Side-chain changes in a minibinder against a NifU N-terminal domain protein

The target was the NIF system FeS cluster assembly NifU N-terminal domain-containing protein.

Target sequence: MEKGIPSDMYREHILELYKSPSNFGTLKNPSHESTEYNSVCGDEITIQLLIKNKVVKDIKFSGSGCVISTVSASLLTDKIKGMSPEDVKELSNKDILKLLKIKITPARIKCALLSLEAAKKALK

Starting minibinder: DDEARIFLLLFFPNEREAERLYRLYRRDRAAFAREMRRNYEEYIAQGGDEDDSFDDFLAFFERIFAEEFEAYLRARQ

Modelled complex:
């Protein structure tokens, strides 16, 4: 019985997301934007959103991140596409950690949550 | 690009910390479990997933060290 142990296919998926992340880049005309920093590890993530008709039509992230922050941002931005801004604001730490499908040490938590913080602040 | 190293850095802040915990896992399982309970409690305190039980948290890292980290160390040599 598996209890959060990654499979070989999931391992390969995570490595692919790190090497070629979904939604990496910049938007030309974002409606919302925020940059967040993690001073402990030096990670920096910018989230740009295009909101039209009360939905997130497009989203990009950029910056310099460690493995967990990059993978987390890729997964989060995929989840956020098509959501309403209200639903994005209601996302919790638990929602993002469950997307990762792994357990992490406490030293990794701030890195894993950086993109969520950026997305929520962009919508303020 | 060392894929095994990249994969471990999802869980641990650096290779030194991963190796420290691995040595503890190998040499003293009771001490490892106590250290992992402190890690788990801090993980929860810093906004971790409250649905994670300590038993699941511990089992996950035991599996990582038994299956992934030993293979990583052999590949690095």
């Amino acid at each position: 019985m598996e209890k959060g142990i990654p499979s070989d296919m999931y391992r390969e998926h995570i490595l692919e997301l790190y090497k070629s992340p979904s939604n990496f880049g910049t938007l030309k005309n974002p409606s919302h934007e925020s940059t967040e920093y993690n001073s402990v590890c030096g990670d920096e993530i910018t989230i740009q959103l295009l909101i039209k008709n009360k939905v997130v039509k497009d989203i990009k992230f950029s910056g310099s991140g460690c493995v967990i922050s990059t993978v987390s941002a890729s997964l989060l931005t995929d989840k956020i596409k098509g959501m309403s801004p209200e639903d994005v604001k209601e996302l919790s730490n638990k929602d993002i950690l469950k997307l990762l499908k792994i357990k992490i040490t406490p030293a990794r938590i701030k890195c894993a949550l950086l993109s969520l913080e950026a997305a929520k602040k962009a919508l303020k | 690009d060392d894929e095994a190293r990249i994969f471990l850095l999802l869980f641990f802040p650096n290779e030194r910390e991963a190796e420290r915990l691995y040595r503890l896992y190998r040499r003293d399982r009771a001490a490892f479990a106590r250290e992992m309970r402190r890690n788990y409690e801090e993980y929860i305190a810093q906004g971790g997933d409250e649905d994670d039980s300590f038993d699941d948290f511990l089992a996950f890292f035991e599996r990582i060290f038994a299956e992934e980290f030993e293979a990583y160390l052999r590949a690095r040599q």

All structures and binding effects described here were inferred by computation, and none was measured.

Round 1 tested Glu3Arg, Phe7Val and Asp56Phe, and the predicted verdict was strongly detrimental. In the binder's first helix, Glu3 had formed a salt bridge with target Lys19. Arg3 paired with target Glu12 instead but sat near the like-charged target Arg11, which Val7 no longer reached. In the fourth helix, Phe56 added packing against target Lys3, Gly4 and Lys103. The three effects could not be separated, and the starting design remained the parent.

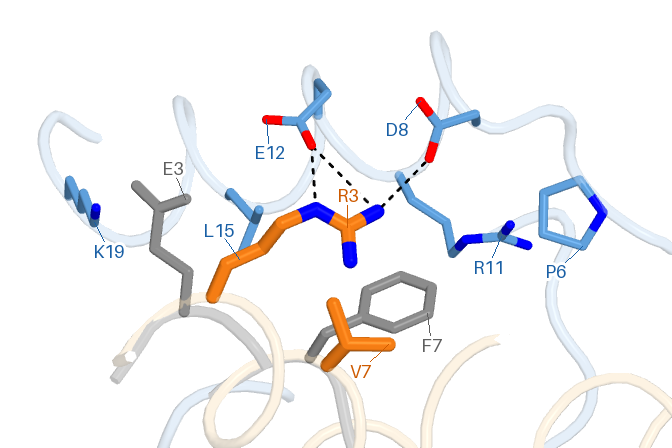
Glu3Arg and Phe7Val, with old side chains in gray and new ones in orange, near target Arg11, Glu12, Leu15 and Lys19 in blue. The close-ups each come from a single predicted structure, whose polar contacts are dashed; a bond that most other predictions lack is treated as absent in the text.

In round 2, Leu10Asp with Asn39Trp reduced predicted binding. Binder Leu10 had rested on a nonpolar patch of target Ile14, Val67, Ile68 and Val71. Asp10 made backbone hydrogen bonds there but packed only against Val67, and nearby binder Ile6 lost its contacts. A charge probably suited this patch poorly, although Trp39, lying against target Thr105 and Pro106, may have shared the blame.

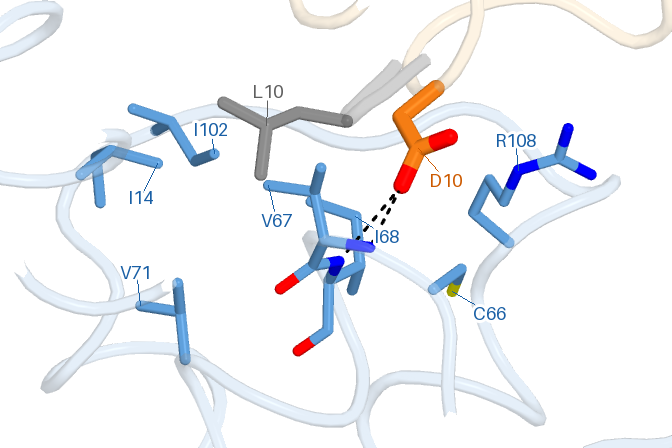
Leu10Asp beside target Ile14, Val67, Ile68, Val71 and Arg108.

Round 3 introduced Glu42Trp and Tyr43Met, and the binder was now expected to bind less readily. In the third helix, Trp42 kept the glutamate's contact with target Pro106. Tyr43 had nestled among target Leu97, Ile104, Pro106 and Ile109, whereas Met43 only grazed that surface, suggesting that a flexible chain was a poor substitute for the broad ring.

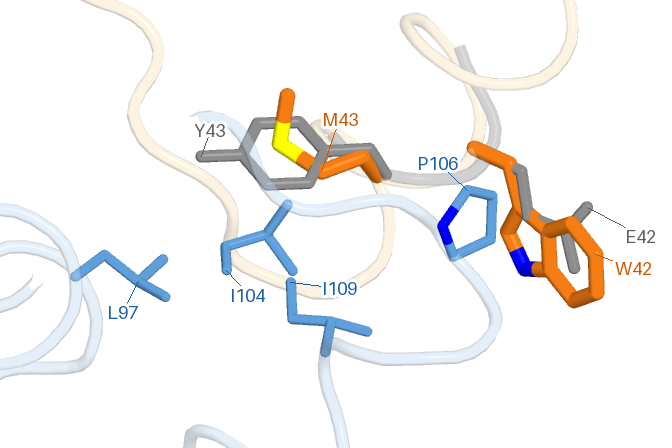
Tyr43Met and Glu42Trp with target Leu97, Ile104, Pro106 and Ile109.

With Phe11Leu and Asn39Gln in round 4, the modelled binder held the target more firmly. At the end of the first helix, Leu11 kept the packing against target Ile102 and the backbone hydrogen bonds with target Thr105. Gln39 met target Pro106 as asparagine had. These unchanged contacts did not explain the gain. Both changes were carried forward in the new parent.

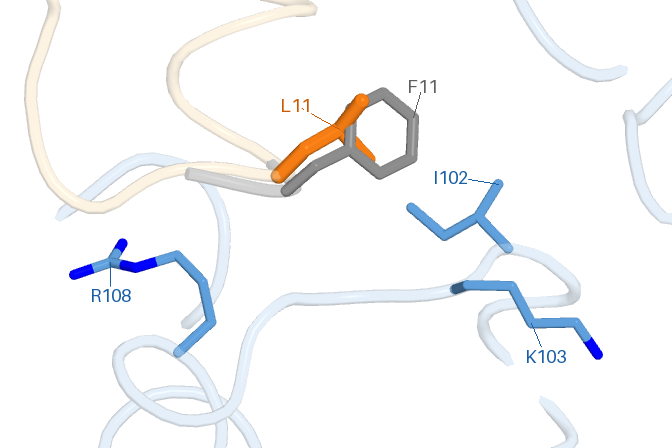
Phe11Leu near target Ile102, Lys103 and Arg108.

In round 5, Gly47Asn, Gly48Tyr and Phe60Trp, when placed in the parent, seemed highly unfavorable to predicted binding. No reliable bound arrangement emerged, so new contacts could not be read. The two loop glycines may have allowed a turn that other residues resisted, or tryptophan may have been too bulky where binder Phe60 had met target Gly4, Ile5, Pro6, Ile102 and Lys103.

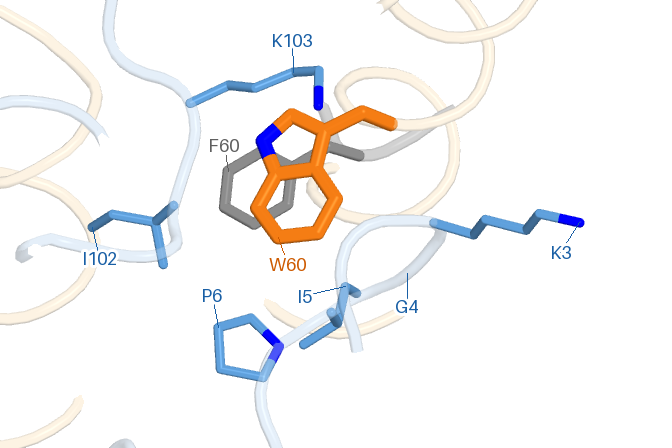
Phe60Trp with target Gly4, Ile5, Pro6, Ile102 and Lys103.

Round 6 tested Pro13Ala alone, and the computed verdict was inconsequential. In the loop after the binder's first helix, proline had leaned on target Ala107 and Arg108, which alanine merely brushed. That packing apparently contributed little, and the parent was retained.

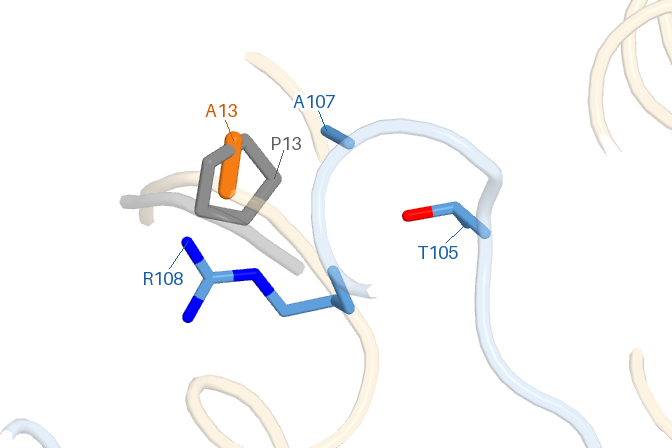
Pro13Ala beside target Thr105, Ala107 and Arg108.

In round 7, Tyr43Arg reduced predicted binding. Arginine kept the tyrosine's contact with target Pro106 but lost target Ile109, and the hydrogen bonds between binder Leu11 and target Thr105 disappeared. Because this change stood alone, it supported the inference that this nonpolar surface preferred the ring to a flexible, charged chain.

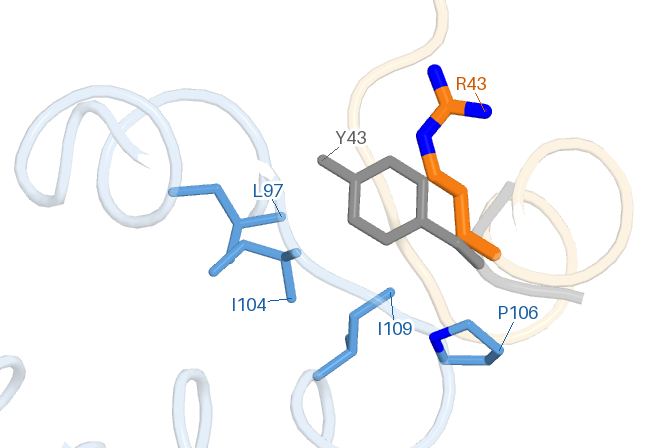
Tyr43Arg among target Leu97, Ile104, Pro106 and Ile109.

Round 8 brought in Phe12Leu, Arg63His and Glu68Gln, after which the binder was predicted to bind less readily. In the fourth helix, His63 still touched target Ile5, but neutral Gln68 gave up the salt bridge with target Arg11. Binder loop residue 12 exchanged packing against target Thr105 for a backbone hydrogen bond to target Arg108. The lost charge pair was a plausible cause, though not an isolated one.

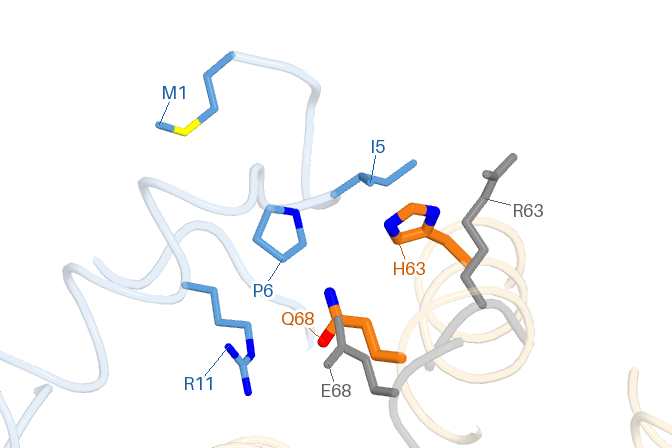
Arg63His and Glu68Gln near target Ile5, Pro6 and Arg11.

With Gln46Ile in round 9, the modelled binder held the target less firmly. This third-helix glutamine had scarcely reached target Pro106 and Ile109, and isoleucine settled against both. However, the backbone-to-backbone hydrogen bond between binder Leu11 and target Thr105 was lost, so the added packing may have shifted how the binder sat.

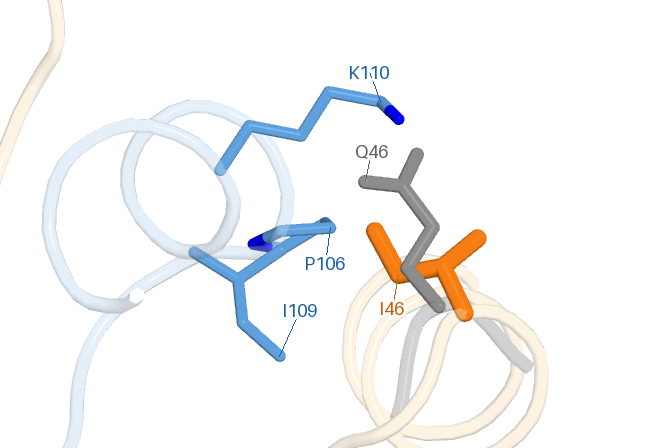
Gln46Ile beside target Pro106, Ile109 and Lys110.

In round 10, Leu11Lys and Tyr43Met appeared strongly unfavorable to computed binding. Lys11 preserved the backbone bonds with target Thr105 but lost the packing against target Ile102, a nonpolar neighbor probably ill suited to a charge. Met43 kept its contacts with target Pro106 and Ile109 this time, yet it had also been part of the weaker prediction in round 3 and could not be cleared.

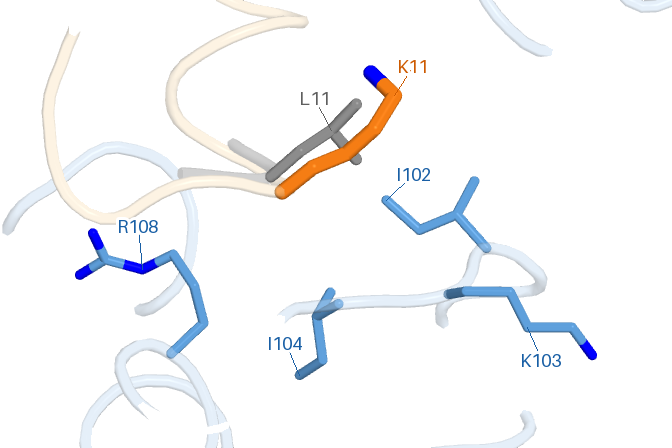
Leu11Lys with target Ile102, Lys103, Ile104 and Arg108.

Round 11 tested Phe7Met with Glu68Lys, and the predicted verdict was detrimental. Met7 stayed against target Arg11 and also reached target Leu15. Lys68 replaced the salt bridge to that arginine with a close pair of positive charges, and binder Leu11 lost its bonds to target Thr105. As in round 8, the result was consistent with a preference for an acid at binder position 68.

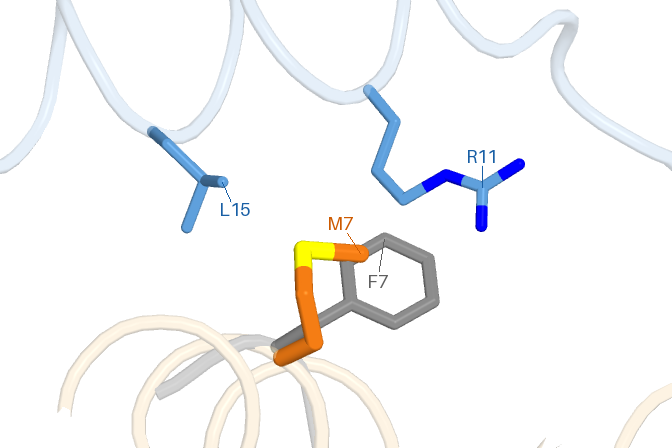
Phe7Met near target Arg11 and Leu15.

In round 12, Ile6Phe sharply reduced predicted binding. From the first helix, both side chains lay against target Leu15, Tyr18 and Val67, so the contacts alone did not account for the loss. Perhaps the larger, rigid ring fitted poorly in a space that suited isoleucine.

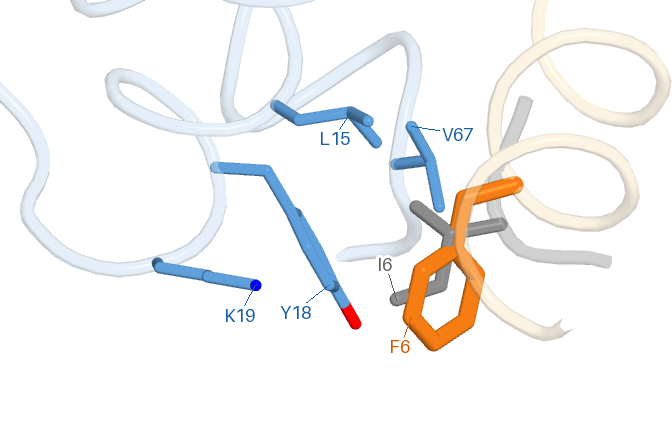
Ile6Phe among target Leu15, Tyr18, Lys19 and Val67.

Round 13 introduced Glu3Asp, and the binder was expected to bind about as before. The shorter acid kept both the salt bridge with target Lys19 and the contact with target Leu15, suggesting that charge mattered more than length here. The parent kept its glutamate.

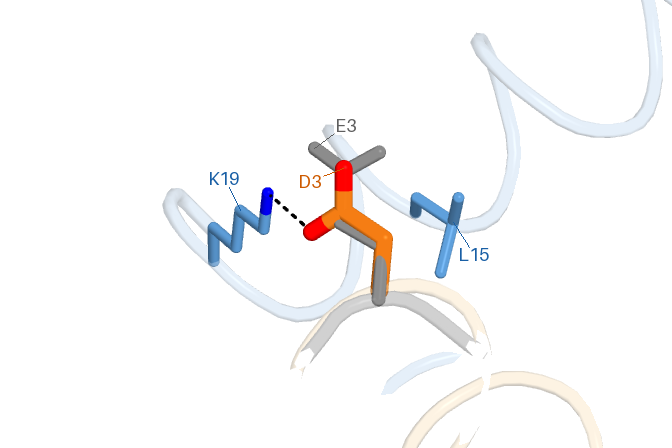
Glu3Asp beside target Leu15 and Lys19.

With Leu11Gln, Pro13Gln and Phe60Leu in round 14, the modelled binder held the target far less firmly. Gln11 kept the leucine's contacts and added a hydrogen bond to the backbone of target Lys103, while Gln13 lost target Arg108. Leu60 no longer reached target Pro6 or Ile102. Removing the ring and placing a polar group beside that isoleucine may both have been costly.

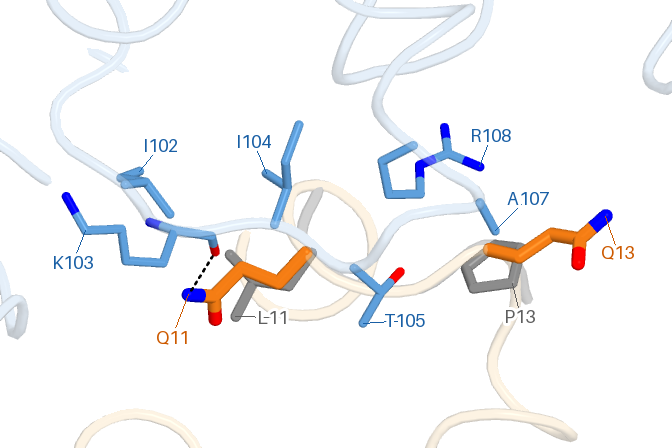
Leu11Gln and Pro13Gln near target Ile102, Lys103, Thr105, Ala107 and Arg108.

In round 15, Asp52Tyr seemed highly unfavorable to predicted binding. This binder loop aspartate had formed a salt bridge with target Lys103. Tyrosine still lay against the lysine but could not balance its charge. With no accompanying change, the result pointed to that charge pair as an important anchor.

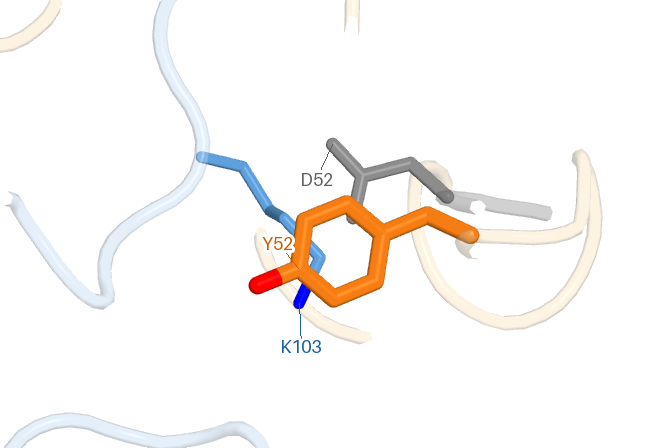
Asp52Tyr next to target Lys103.

Round 16 tested Leu10Ala, and the computed verdict was beneficial. Alanine kept only target Val67, giving up target Ile14, Ile68, Val71 and Ile102. Meanwhile, binder Phe7 reached target Ile14, and binder Glu67 and Glu68 formed hydrogen bonds with target Ser7. The small side chain may have let the helices settle differently, without the charge that aspartate had brought in round 2. This design became the parent.

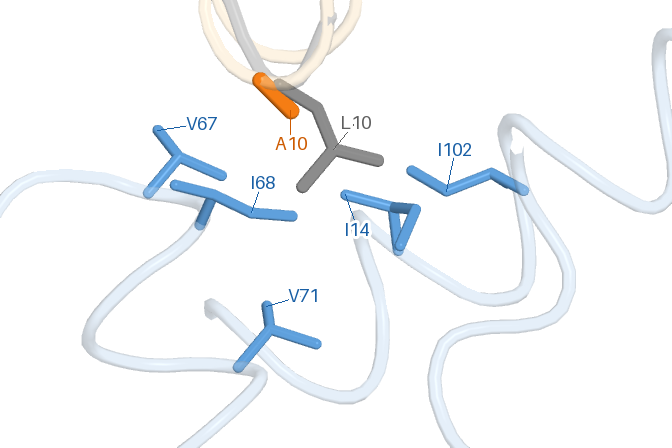
Leu10Ala with target Ile14, Val67, Ile68, Val71 and Ile102.

In round 17, Pro13Gly with Phe60Arg greatly reduced predicted binding. In this parent, binder Phe60 had contacted target Tyr10, Ile102 and Lys103, and arginine retained only the like-charged lysine. Gly13 lost the contact with target Ala107 and may have loosened its loop. Since alanine had been tolerated there, the missing ring was the likelier, though unproven, cause.

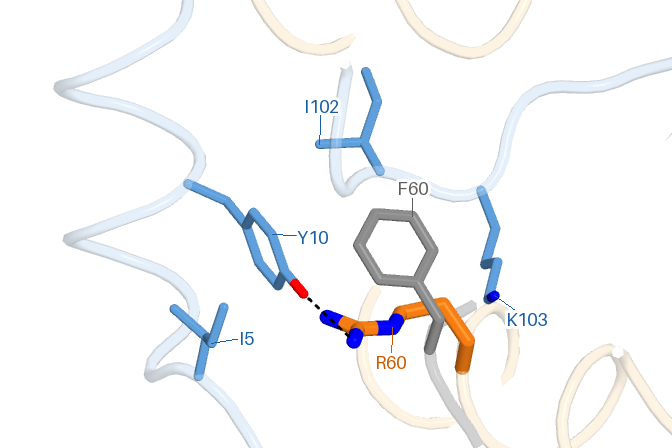
Phe60Arg near target Ile5, Tyr10, Ile102 and Lys103.

Round 18 introduced Pro13Ala, Phe60Tyr and Ala71Arg, and the binder was now predicted to bind more readily. Tyr60 kept a ring against target Ile102 and Lys103, exchanged target Tyr10 for Ile5 and Met9, and hydrogen bonded to the Met9 backbone. Binder Arg63 also gained contacts along that stretch, although the bonds to target Ser7 were lost. Ala13 made little contact, and Arg71 approached the like-charged target Arg11 where alanine had had no steady partner. Tyrosine offered the most plausible explanation, but no variant isolated it. All three changes were kept.

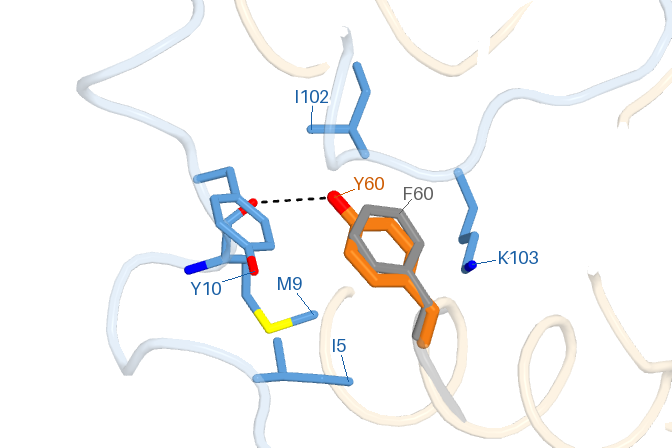
Phe60Tyr among target Ile5, Met9, Tyr10, Ile102 and Lys103.

The best design carried Leu10Ala, Phe11Leu, Pro13Ala, Asn39Gln, Phe60Tyr and Ala71Arg. It was predicted to bind far better than the start, with a confidently modelled interface.

Final sequence: DDEARIFLLALFANEREAERLYRLYRRDRAAFAREMRRQYEEYIAQGGDEDDSFDDFLAYFERIFAEEFERYLRARQ

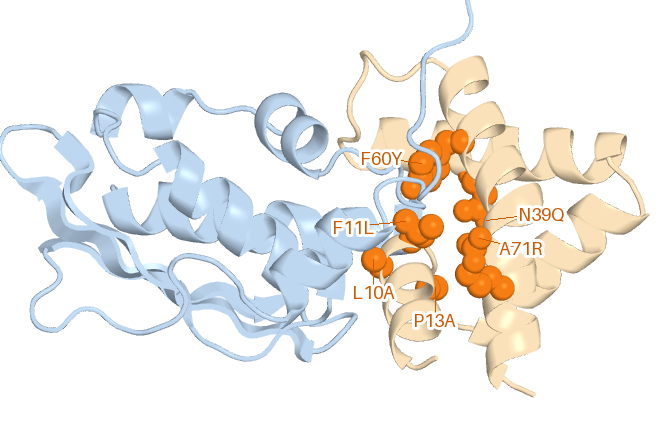
The whole final complex, with the target in pale blue, the binder in pale orange and the side chains that differ from the start as orange spheres.

Overall, the predictions favored nonpolar side chains of the proper size along the binder's first helix: isoleucine at 6 against target Leu15, Tyr18 and Val67, a small alanine at 10, and leucine at 11 against target Ile102, with its backbone bonded to target Thr105. They also favored tyrosine at binder position 43, over target Pro106 and Ile109. Phenylalanine or tyrosine appeared best at binder position 60, beside target Ile102 and Lys103, although the evidence for positions 11 and 60 came only from combined changes.

Around this core, the predictions favored acids facing the target's positive residues, most clearly binder Asp52 with target Lys103. Less directly, they supported binder Glu68 with target Arg11 and either acid at binder position 3 with target Lys19. Binder Asp49 and Asp51 also paired with target lysines but were never varied, and position 13 accepted proline or alanine.

The predictions argued against phenylalanine at binder position 6, arginine at 43, isoleucine at 46 and tyrosine at 52. More tentatively, they disfavored charges at 10, 11 or 60 and replacement of the loop glycines at 47 and 48. Extra packing was an unreliable guide to predicted binding, which fell when Ile46 added contact and rose when Ala10 gave some up.